Side-chain changes in a minibinder against an MchS3 family protein

The target is an MchS3 family protein from Erwiniaceae.

Target sequence: MIRVALLLLVTSSSAHAMSLEEDLEKVTYFSWGNDGFIAQQSEGKRLYEKILSSEKSENLFLKIINSASATNESKLYAACGLSIINKNRIDEFVMARGFVTVLQGDILRKENFAGRIAKIKEKGCEG

Starting binder sequence: SRREFYRELRRLLREYYRLGRRRRRRRRRMRDRIIRFAAAYLRNVDDDDDDDDALRVRFDFDAAQ

This is the structural model for those sequences.
């Protein structure tokens, strides 16, 4: 009997140039649904959810926080994940400087990065 | 400039509305393009002003067509 399922497994393991956390590190705005907007999920939120479901989620989020090339917005997603997994690890954010661009509904806003991190530490990212 | 930004934003939003709901992948890509364009603009806006309108952009992606 030919192993067609085996061939599909081989093709499904095709070379992947980028990891999930490397893709998330590049996002340029932060978006988080608090009303259950199904059609409005951003690429950042999608990548975040895949990382969060990973067995290595804490380590991947810490990698983002410690990455010099990661955007501040990607570090907000990492803080959201750590707020669920191990809230005290958010304090490893020693140098939260600058601003973040945040999308809520149809409004895009420039916000203080440190302020948003403090809010995530206190209240998480879920409404 | 702010004037040029909003002129181009309106142009991009008109293209977004023209795609209609049947072209979900194209609509999503255009929406992402518009948001990234506005994010780049906001990154460069002077934020020492207490005018909240200067630090935000509204898209109205769900406007009636």
């Amino acid at each position: 009997m030919i192993r067609v399922a085996l061939l599909l497994l081989v093709t499904s393991s095709s070379a992947h140039a980028m990891s999930l956390e490397e893709d998330l590190e590049k996002v340029t705005y932060f978006s988080w649904g608090n009303d259950g907007f199904i059609a409005q999920q951003s690429e950042g939120k999608r990548l975040y959810e895949k990382i969060l479901s990973s067995e290595k989620s804490e380590n991947l989020f810490l990698k983002i926080i410690n990455s010099a090339s990661a955007t501040n917005e990607s570090k907000l997603y990492a803080a959201c994940g750590l707020s669920i997994i191990n809230k005290n690890r958010i304090d490893e954010f020693v140098m939260a400087r600058g601003f973040v661009t945040v999308l809520q509904g149809d409004i895009l806003r420039k916000e203080n990065f440190a302020g948003r991190i403090a809010k995530i530490k206190e209240k998480g990212c879920e409404g | 400039s702010r004037r040029e930004f909003y002129r181009e934003l309106r142009r991009l939003l008109r293209e977004y509305y023209r795609l209609g709901r049947r072209r979900r992948r194209r609509r999503r890509r255009m929406r992402d393009r518009i948001i990234r364009f506005a994010a780049a603009y906001l990154r460069n806006v002077d934020d020492d002003d207490d005018d909240d309108d200067a630090l935000r952009v509204r898209f109205d992606f769900d406007a009636a067509q």

All structures and binding effects here are computational predictions, and none was measured experimentally.

Round 1 makes R58E+F59Y in the starting binder, our first incumbent. Binder Arg58 lies against target Ile107, while binder Phe59 contacts target Leu103, Asp106 and Leu108 and pairs its backbone with Asp106. Predicted affinity falls sharply relative to the incumbent, and no reliable bound arrangement emerges. A new negative charge near Asp106 or a hydroxyl among the leucines could be responsible.

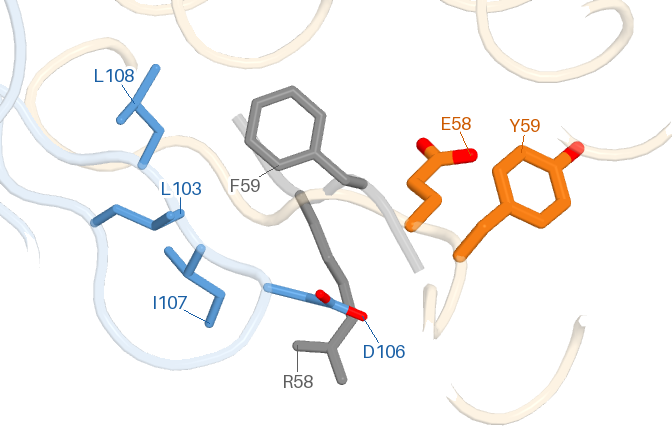
R58E+F59Y is overlaid on the incumbent's pose near target Leu103, Asp106, Ile107 and Leu108, with old side chains gray, new ones orange and target residues blue. Dashes in these pictures mark polar contacts in a single prediction; the text follows the consensus of the predictions, so the two can differ.

Round 2 tries L55T+F59I+F61Y. Besides Phe59, this replaces binder Leu55 and Phe61, which touch and make backbone hydrogen bonds with target Lys110 and Asp106, respectively. Against the incumbent, it likely loses on binding. Thr55 keeps only the backbone bond, Ile59 trades target Leu108 for Phe37, and Tyr61 has no lasting contact. Small gains elsewhere apparently cannot repay these losses.

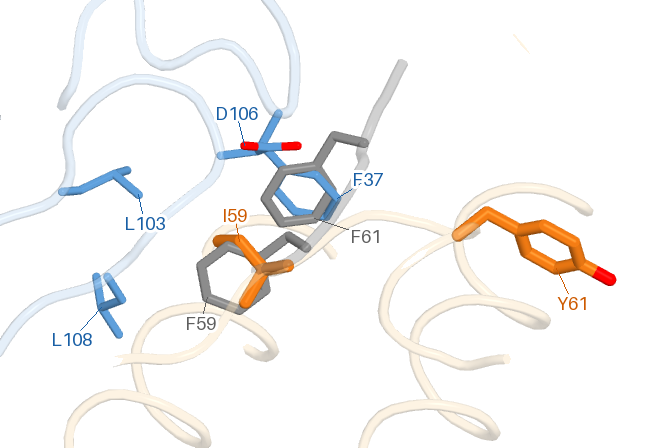
F59I and F61Y are shown with target Phe37, Leu103, Asp106 and Leu108.

Round 3 brings N44K+R58L+F59W. Binder Asn44 has no regular partner, while positions 58 and 59 meet the target around Ile107. The variant is predicted to hold on much more loosely than the incumbent and has no convincing placement. Tryptophan may be too bulky beside the target's leucines, though its effect is not isolated.

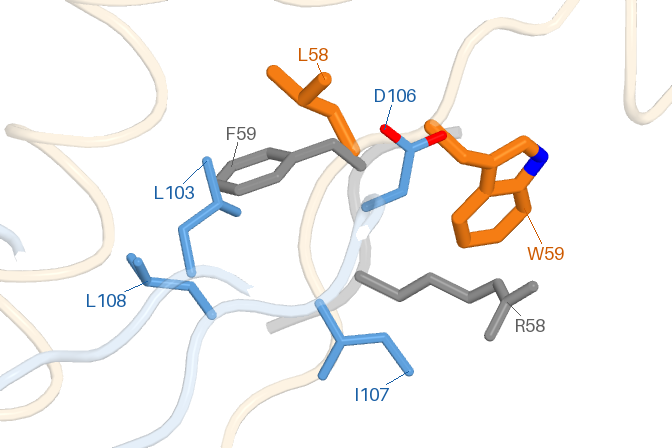
R58L and F59W are overlaid on the incumbent's pose near target Leu103, Ile107 and Leu108.

Round 4 tests L55N+R58H+D62G. Binder Leu55 and Arg58 touch target Lys110 and Ile107, and binder Asp62 sits near the like-charged target Asp106. Computed affinity falls. Asn55 and His58 keep their partners and Gly62 removes the charge pairing, so the contacts do not explain the loss.

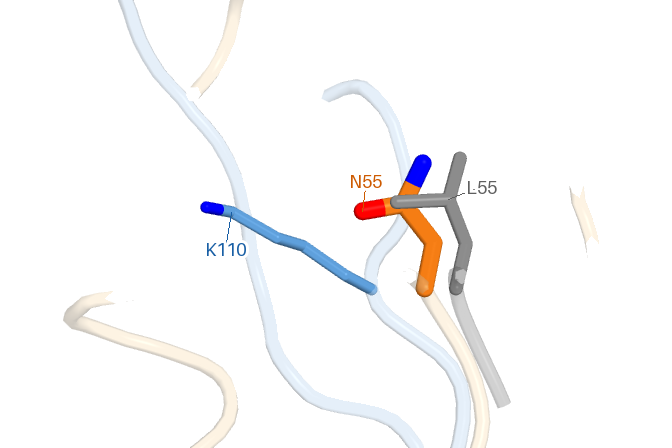
L55N is shown with target Lys110.

Round 5 makes R36T+R58Y+F59M. Helical binder Arg36 grazes target Thr28, Arg58 rests on target Ile107, and Phe59 meets the target's leucines. This combination likely loses heavily on binding, and its position on the target is uncertain. Methionine is nonpolar but may be a poor substitute for a flat, rigid ring.

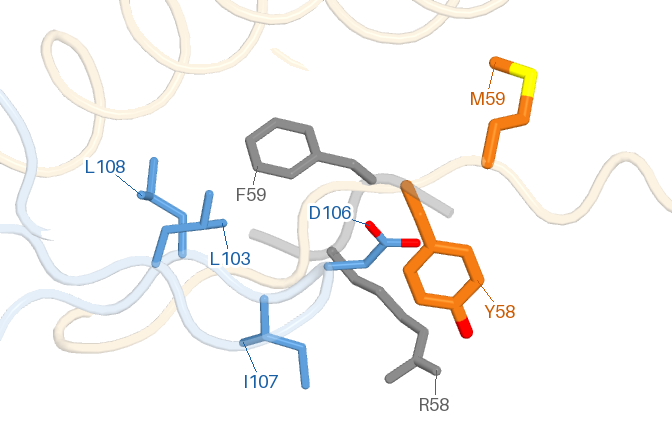
R58Y and F59M are overlaid on the incumbent's pose near target Leu103, Ile107 and Leu108.

Round 6 tries I35L+R36S+D47L. Binder Ile35 contacts target Tyr29, Arg36 brushes target Thr28, and the loop residue Asp47 lies against target Phe99. The modelled hold is far looser than the incumbent's. Yet all three contacts survive and Leu35 adds target Leu103, leaving the drop unexplained.

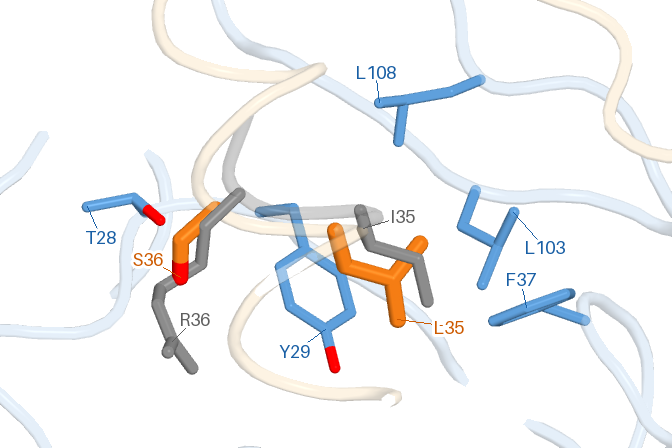
I35L and R36S are shown with target Thr28, Tyr29 and Leu103.

Round 7 brings A38Q+F59Y+F61D. Binder Ala38 just reaches target Leu108, and Phe59 and Phe61 both engage target Asp106. Predicted affinity falls steeply, with no dependable complex. Glutamine may crowd Leu108, and the new aspartate may repel Asp106.

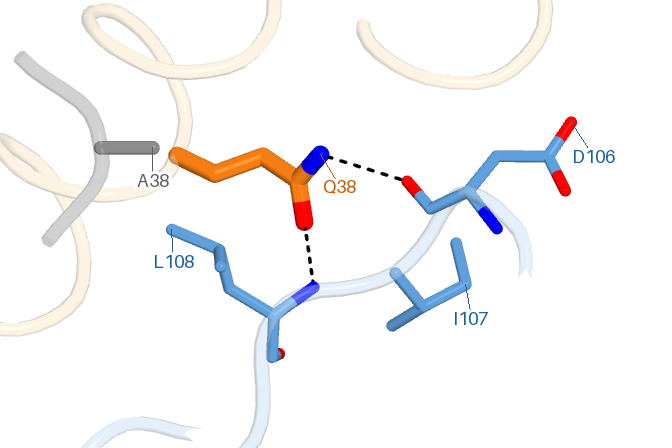
A38Q is shown with target Asp106, Ile107 and Leu108.

Round 8 tests A39D+L42V+F59M. Binder Ala39 skims target Thr28, Thr101 and Leu108. Binder Leu42 rests on target Leu108 and Arg109 and bonds to Lys110 through its backbone, while Phe59 also meets Leu108. The variant likely loses by a wide margin and finds no clear seat. Adding charge and trimming nonpolar bulk around Leu108 plausibly spoil the packing.

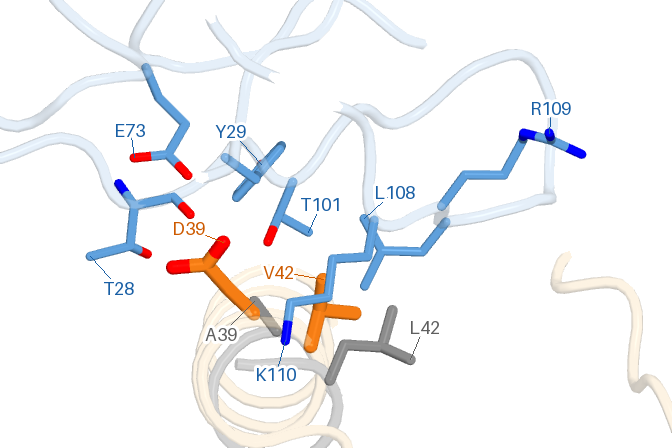
A39D and L42V are overlaid on the incumbent's pose near target Thr101, Leu108 and Arg109.

Round 9 makes L42A+R43M+R58Q. Binder Leu42 and Arg58 touch the target's strand from Ile107 to Arg109, and binder Arg43 forms a salt bridge with target Glu73 and a backbone bond to Lys110. The expected hold is much looser, and the bound geometry is unresolved. Alanine lacks leucine's reach and methionine cannot form a salt bridge, so either could contribute.

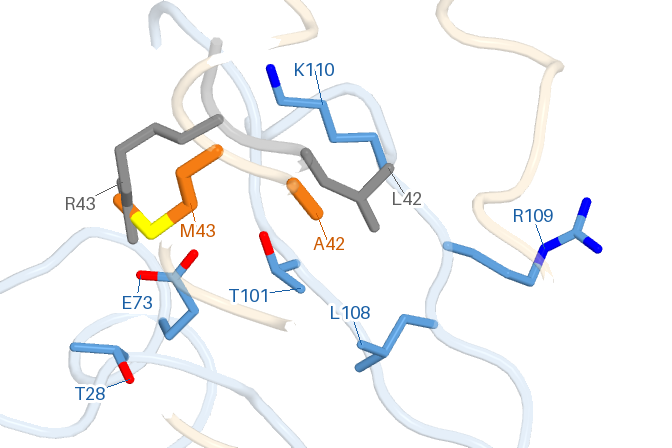
L42A and R43M are shown with target Glu73, Leu108, Arg109 and Lys110.

Round 10 tries D32S+D47I+F59Y. Binder Asp32 lightly touches target Tyr29, Asp47 meets target Phe99, and Phe59 meets the target's leucines. Computed affinity plunges, again without a trustworthy placement. Every variant carrying Tyr59 has fared this way, which casts suspicion on its hydroxyl.

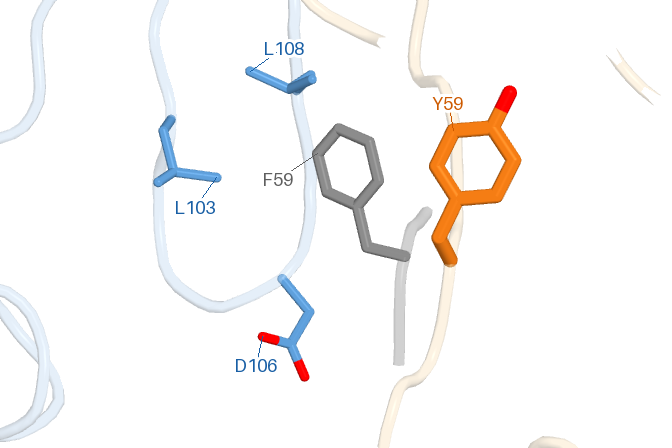
F59Y is shown with target Leu103, Asp106 and Leu108.

Round 11 brings D47A+D60N. Binder Asp47 lies on target Phe99, and Asp60 sits close to target Asp106. Against the incumbent, the pair likely wins on binding. Ala47 keeps the Phe99 contact, and Asn60 makes a backbone hydrogen bond to Asp106. Removing charge beside an aromatic ring and beside another acid could both help. Leucine and isoleucine at 47 were also neutral but appeared in losing variants, so neutrality there is no guarantee. Both changes carry forward into the new incumbent.

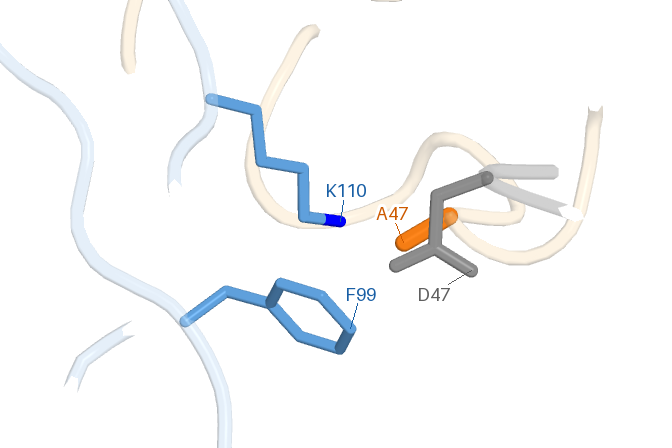
D47A is shown with target Phe99 and Lys110.

Round 12 tests R24E+L42N+R43M. Binder Arg24 grazes target Ile38, Leu42 covers target Leu108 and Arg109, and Arg43 pairs with target Glu73. The variant is predicted to hold far more loosely, with no settled pose. As in round 9, the likely costs are nonpolar bulk at 42 and positive charge at 43.

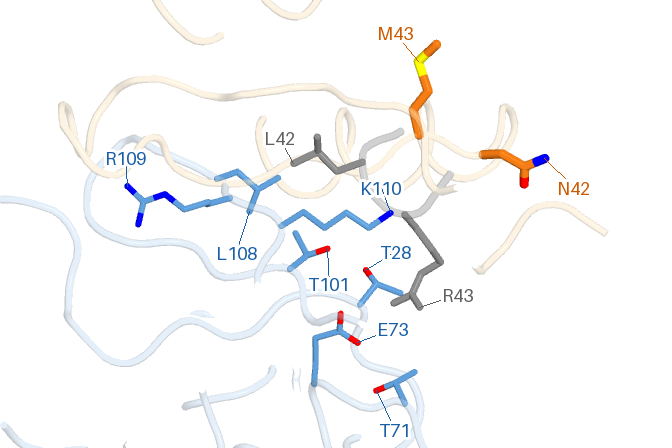
L42N and R43M are overlaid on the incumbent's pose near target Glu73, Leu108 and Arg109.

Round 13 makes R56W+F59P+N60H. Binder Arg56 lies along target Ile107 and the like-charged Arg109, while Phe59 and Asn60 bond to target Asp106. Predicted affinity falls sharply. Trp56 keeps both partners, but positions 59, 60 and 61 all lose their bonds to Asp106, which instead gains a salt bridge with binder Arg58. Proline has no backbone NH to donate and may disrupt this whole stretch.

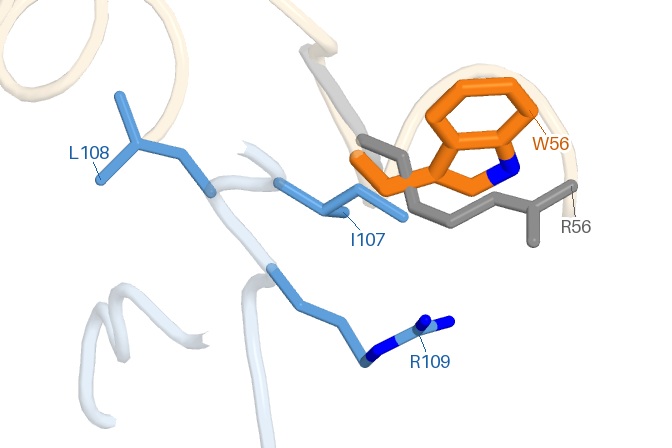
R56W is shown with target Ile107, Leu108 and Arg109.

Round 14 tries R21P+R28A+D46P. Binder Arg21 and Asp46 sit in loops without regular partners, and helical Arg28 touches target Gln40. The variant likely wins on binding. None of the new residues keeps a target contact, but binder Asp32 gains a hydrogen bond to target Tyr29, and binder Ile35 and Ala39 now rest on target Leu108 and Thr101. Prolines restrict backbone motion, so stiffer loops may seat the helix better. All three changes join the incumbent.

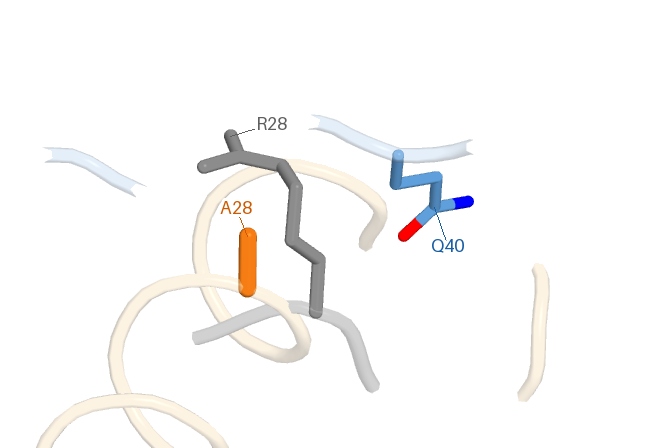
R28A is shown with target Gln40.

Round 15 brings L55N+R58H, replacing the binder residues that touch target Lys110 and Ile107. The modelled hold is looser than the incumbent's. Asn55 retains only its backbone bond. His58 adds contact with target Asp106, but binder Arg43 and Asn60 lose backbone bonds and Leu42 leaves target Arg109. Leucine may suit the lysine's hydrocarbon stem better, although Asn55 did keep that contact in round 4.

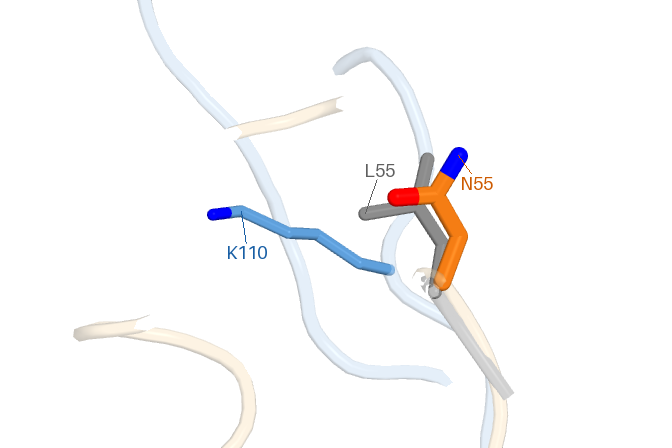
L55N is shown beside target Lys110.

Round 16 tests D48N+L55N+R58H. Binder Asp48 has no regular partner, and Leu55 and Arg58 still touch target Lys110 and Ile107. Computed affinity falls. Asn48 finds no partner, Asn55 keeps only its backbone bond, and the Asn60 bond to target Asp106 disappears again. The shared L55N+R58H pair is the probable cause.

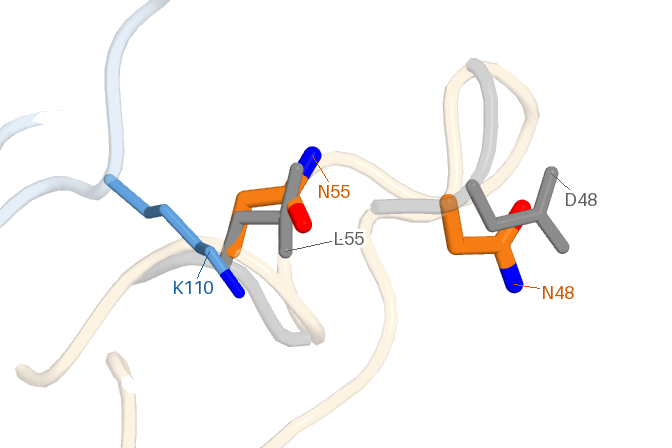
D48N and L55N are shown with target Lys110.

Round 17 makes D32Y+R58W+D62W. Binder Asp32 hydrogen-bonds to target Tyr29, Arg58 rests on target Ile107, and Asp62 now touches target Phe37. The variant likely loses badly and cannot be placed with confidence. Three large rings may be more than this interface can accommodate.

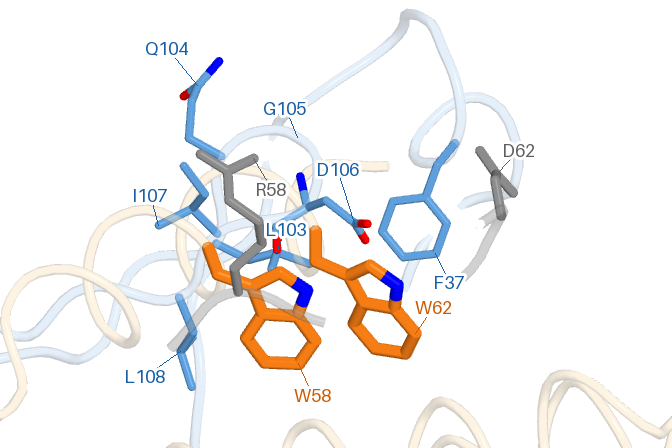
R58W and D62W are overlaid on the incumbent's pose near target Phe37, Asp106 and Ile107.

Round 18 tries R24K+I35V+F59G. Binder Arg24 brushes target Gln40, Ile35 contacts target Tyr29 and Leu108, and Phe59 covers target Leu103 and Leu108. The expected hold is much looser. Lys24 makes no lasting contact, Val35 adds target Phe37 and Leu103, and Gly59 only grazes target Asp106. The binder shifts, with Leu55 pairing to target Leu108 instead of Lys110, which suggests that the lost ring helped keep the strands aligned.

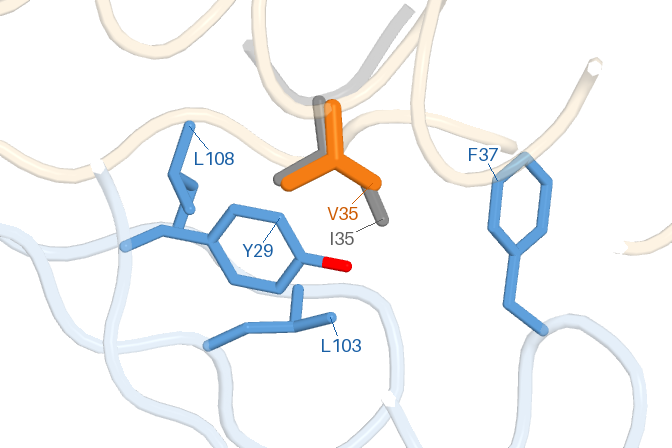
I35V is shown with target Tyr29, Phe37, Leu103 and Leu108.

Round 19 brings D32E+R56Q. Binder Asp32 bonds to target Tyr29, and Arg56 lies along target Ile107 and Arg109. Predicted affinity stays about level. Glu32 keeps the bond and adds packing, while Gln56 replaces a like-charge pairing with a hydrogen bond to Arg109. Contacts lost at binder positions 35, 36 and 39 may offset these gains, and the incumbent stays.

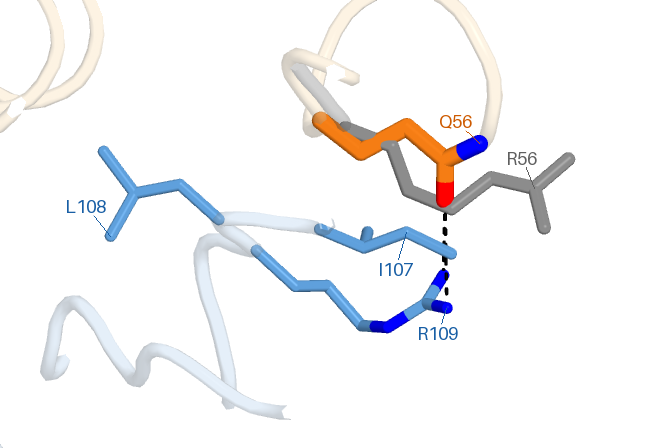
R56Q is shown with target Ile107, Leu108 and Arg109.

The best design is that of round 14, carrying R21P+R28A+D46P+D47A+D60N. It has a confidently modelled interface and is predicted to bind better than the start.

Final binder sequence: SRREFYRELRRLLREYYRLGPRRRRRRARMRDRIIRFAAAYLRNVPADDDDDDALRVRFNFDAAQ

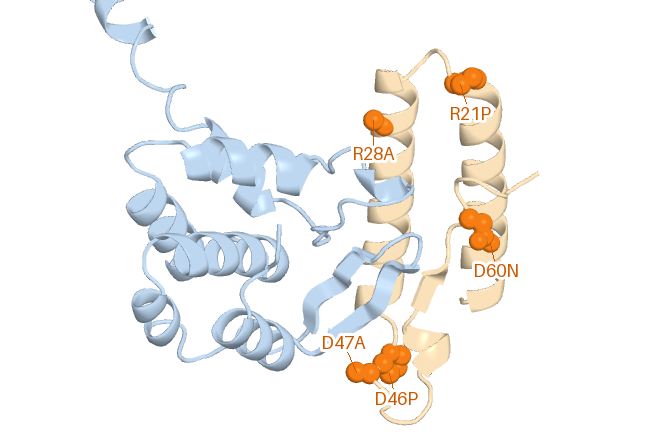
The final complex shows the target in pale blue, the binder in pale orange and side chains differing from the start as orange spheres.

The predictions favor a binder that pairs its backbone with the target from Asp106 to Lys110, through positions 55, 57 and 59, with further backbone bonds from 42, 43, 45, 60 and 61. Nonpolar side chains cover target Leu108 and its neighbors: isoleucine at binder 35, alanine at 39, leucine at 42 and phenylalanine at 59. Leucine at 55 against target Lys110 and arginine at 58 against target Ile107 are also preferred. Every variant replacing 42, 55, 58 or 59 loses, although changes always come in groups, so individual preferences remain inferences.

Around this core, the predictions favor alanine at binder 47 by target Phe99, a neutral amide at 60 by target Asp106, an acid at 32 bonding to target Tyr29, and prolines at loop positions 21 and 46 together with alanine at 28. They argue against added negative charge near target Asp106, polar or shorter residues at binder 42, and tyrosine, tryptophan, proline or glycine in place of binder Phe59.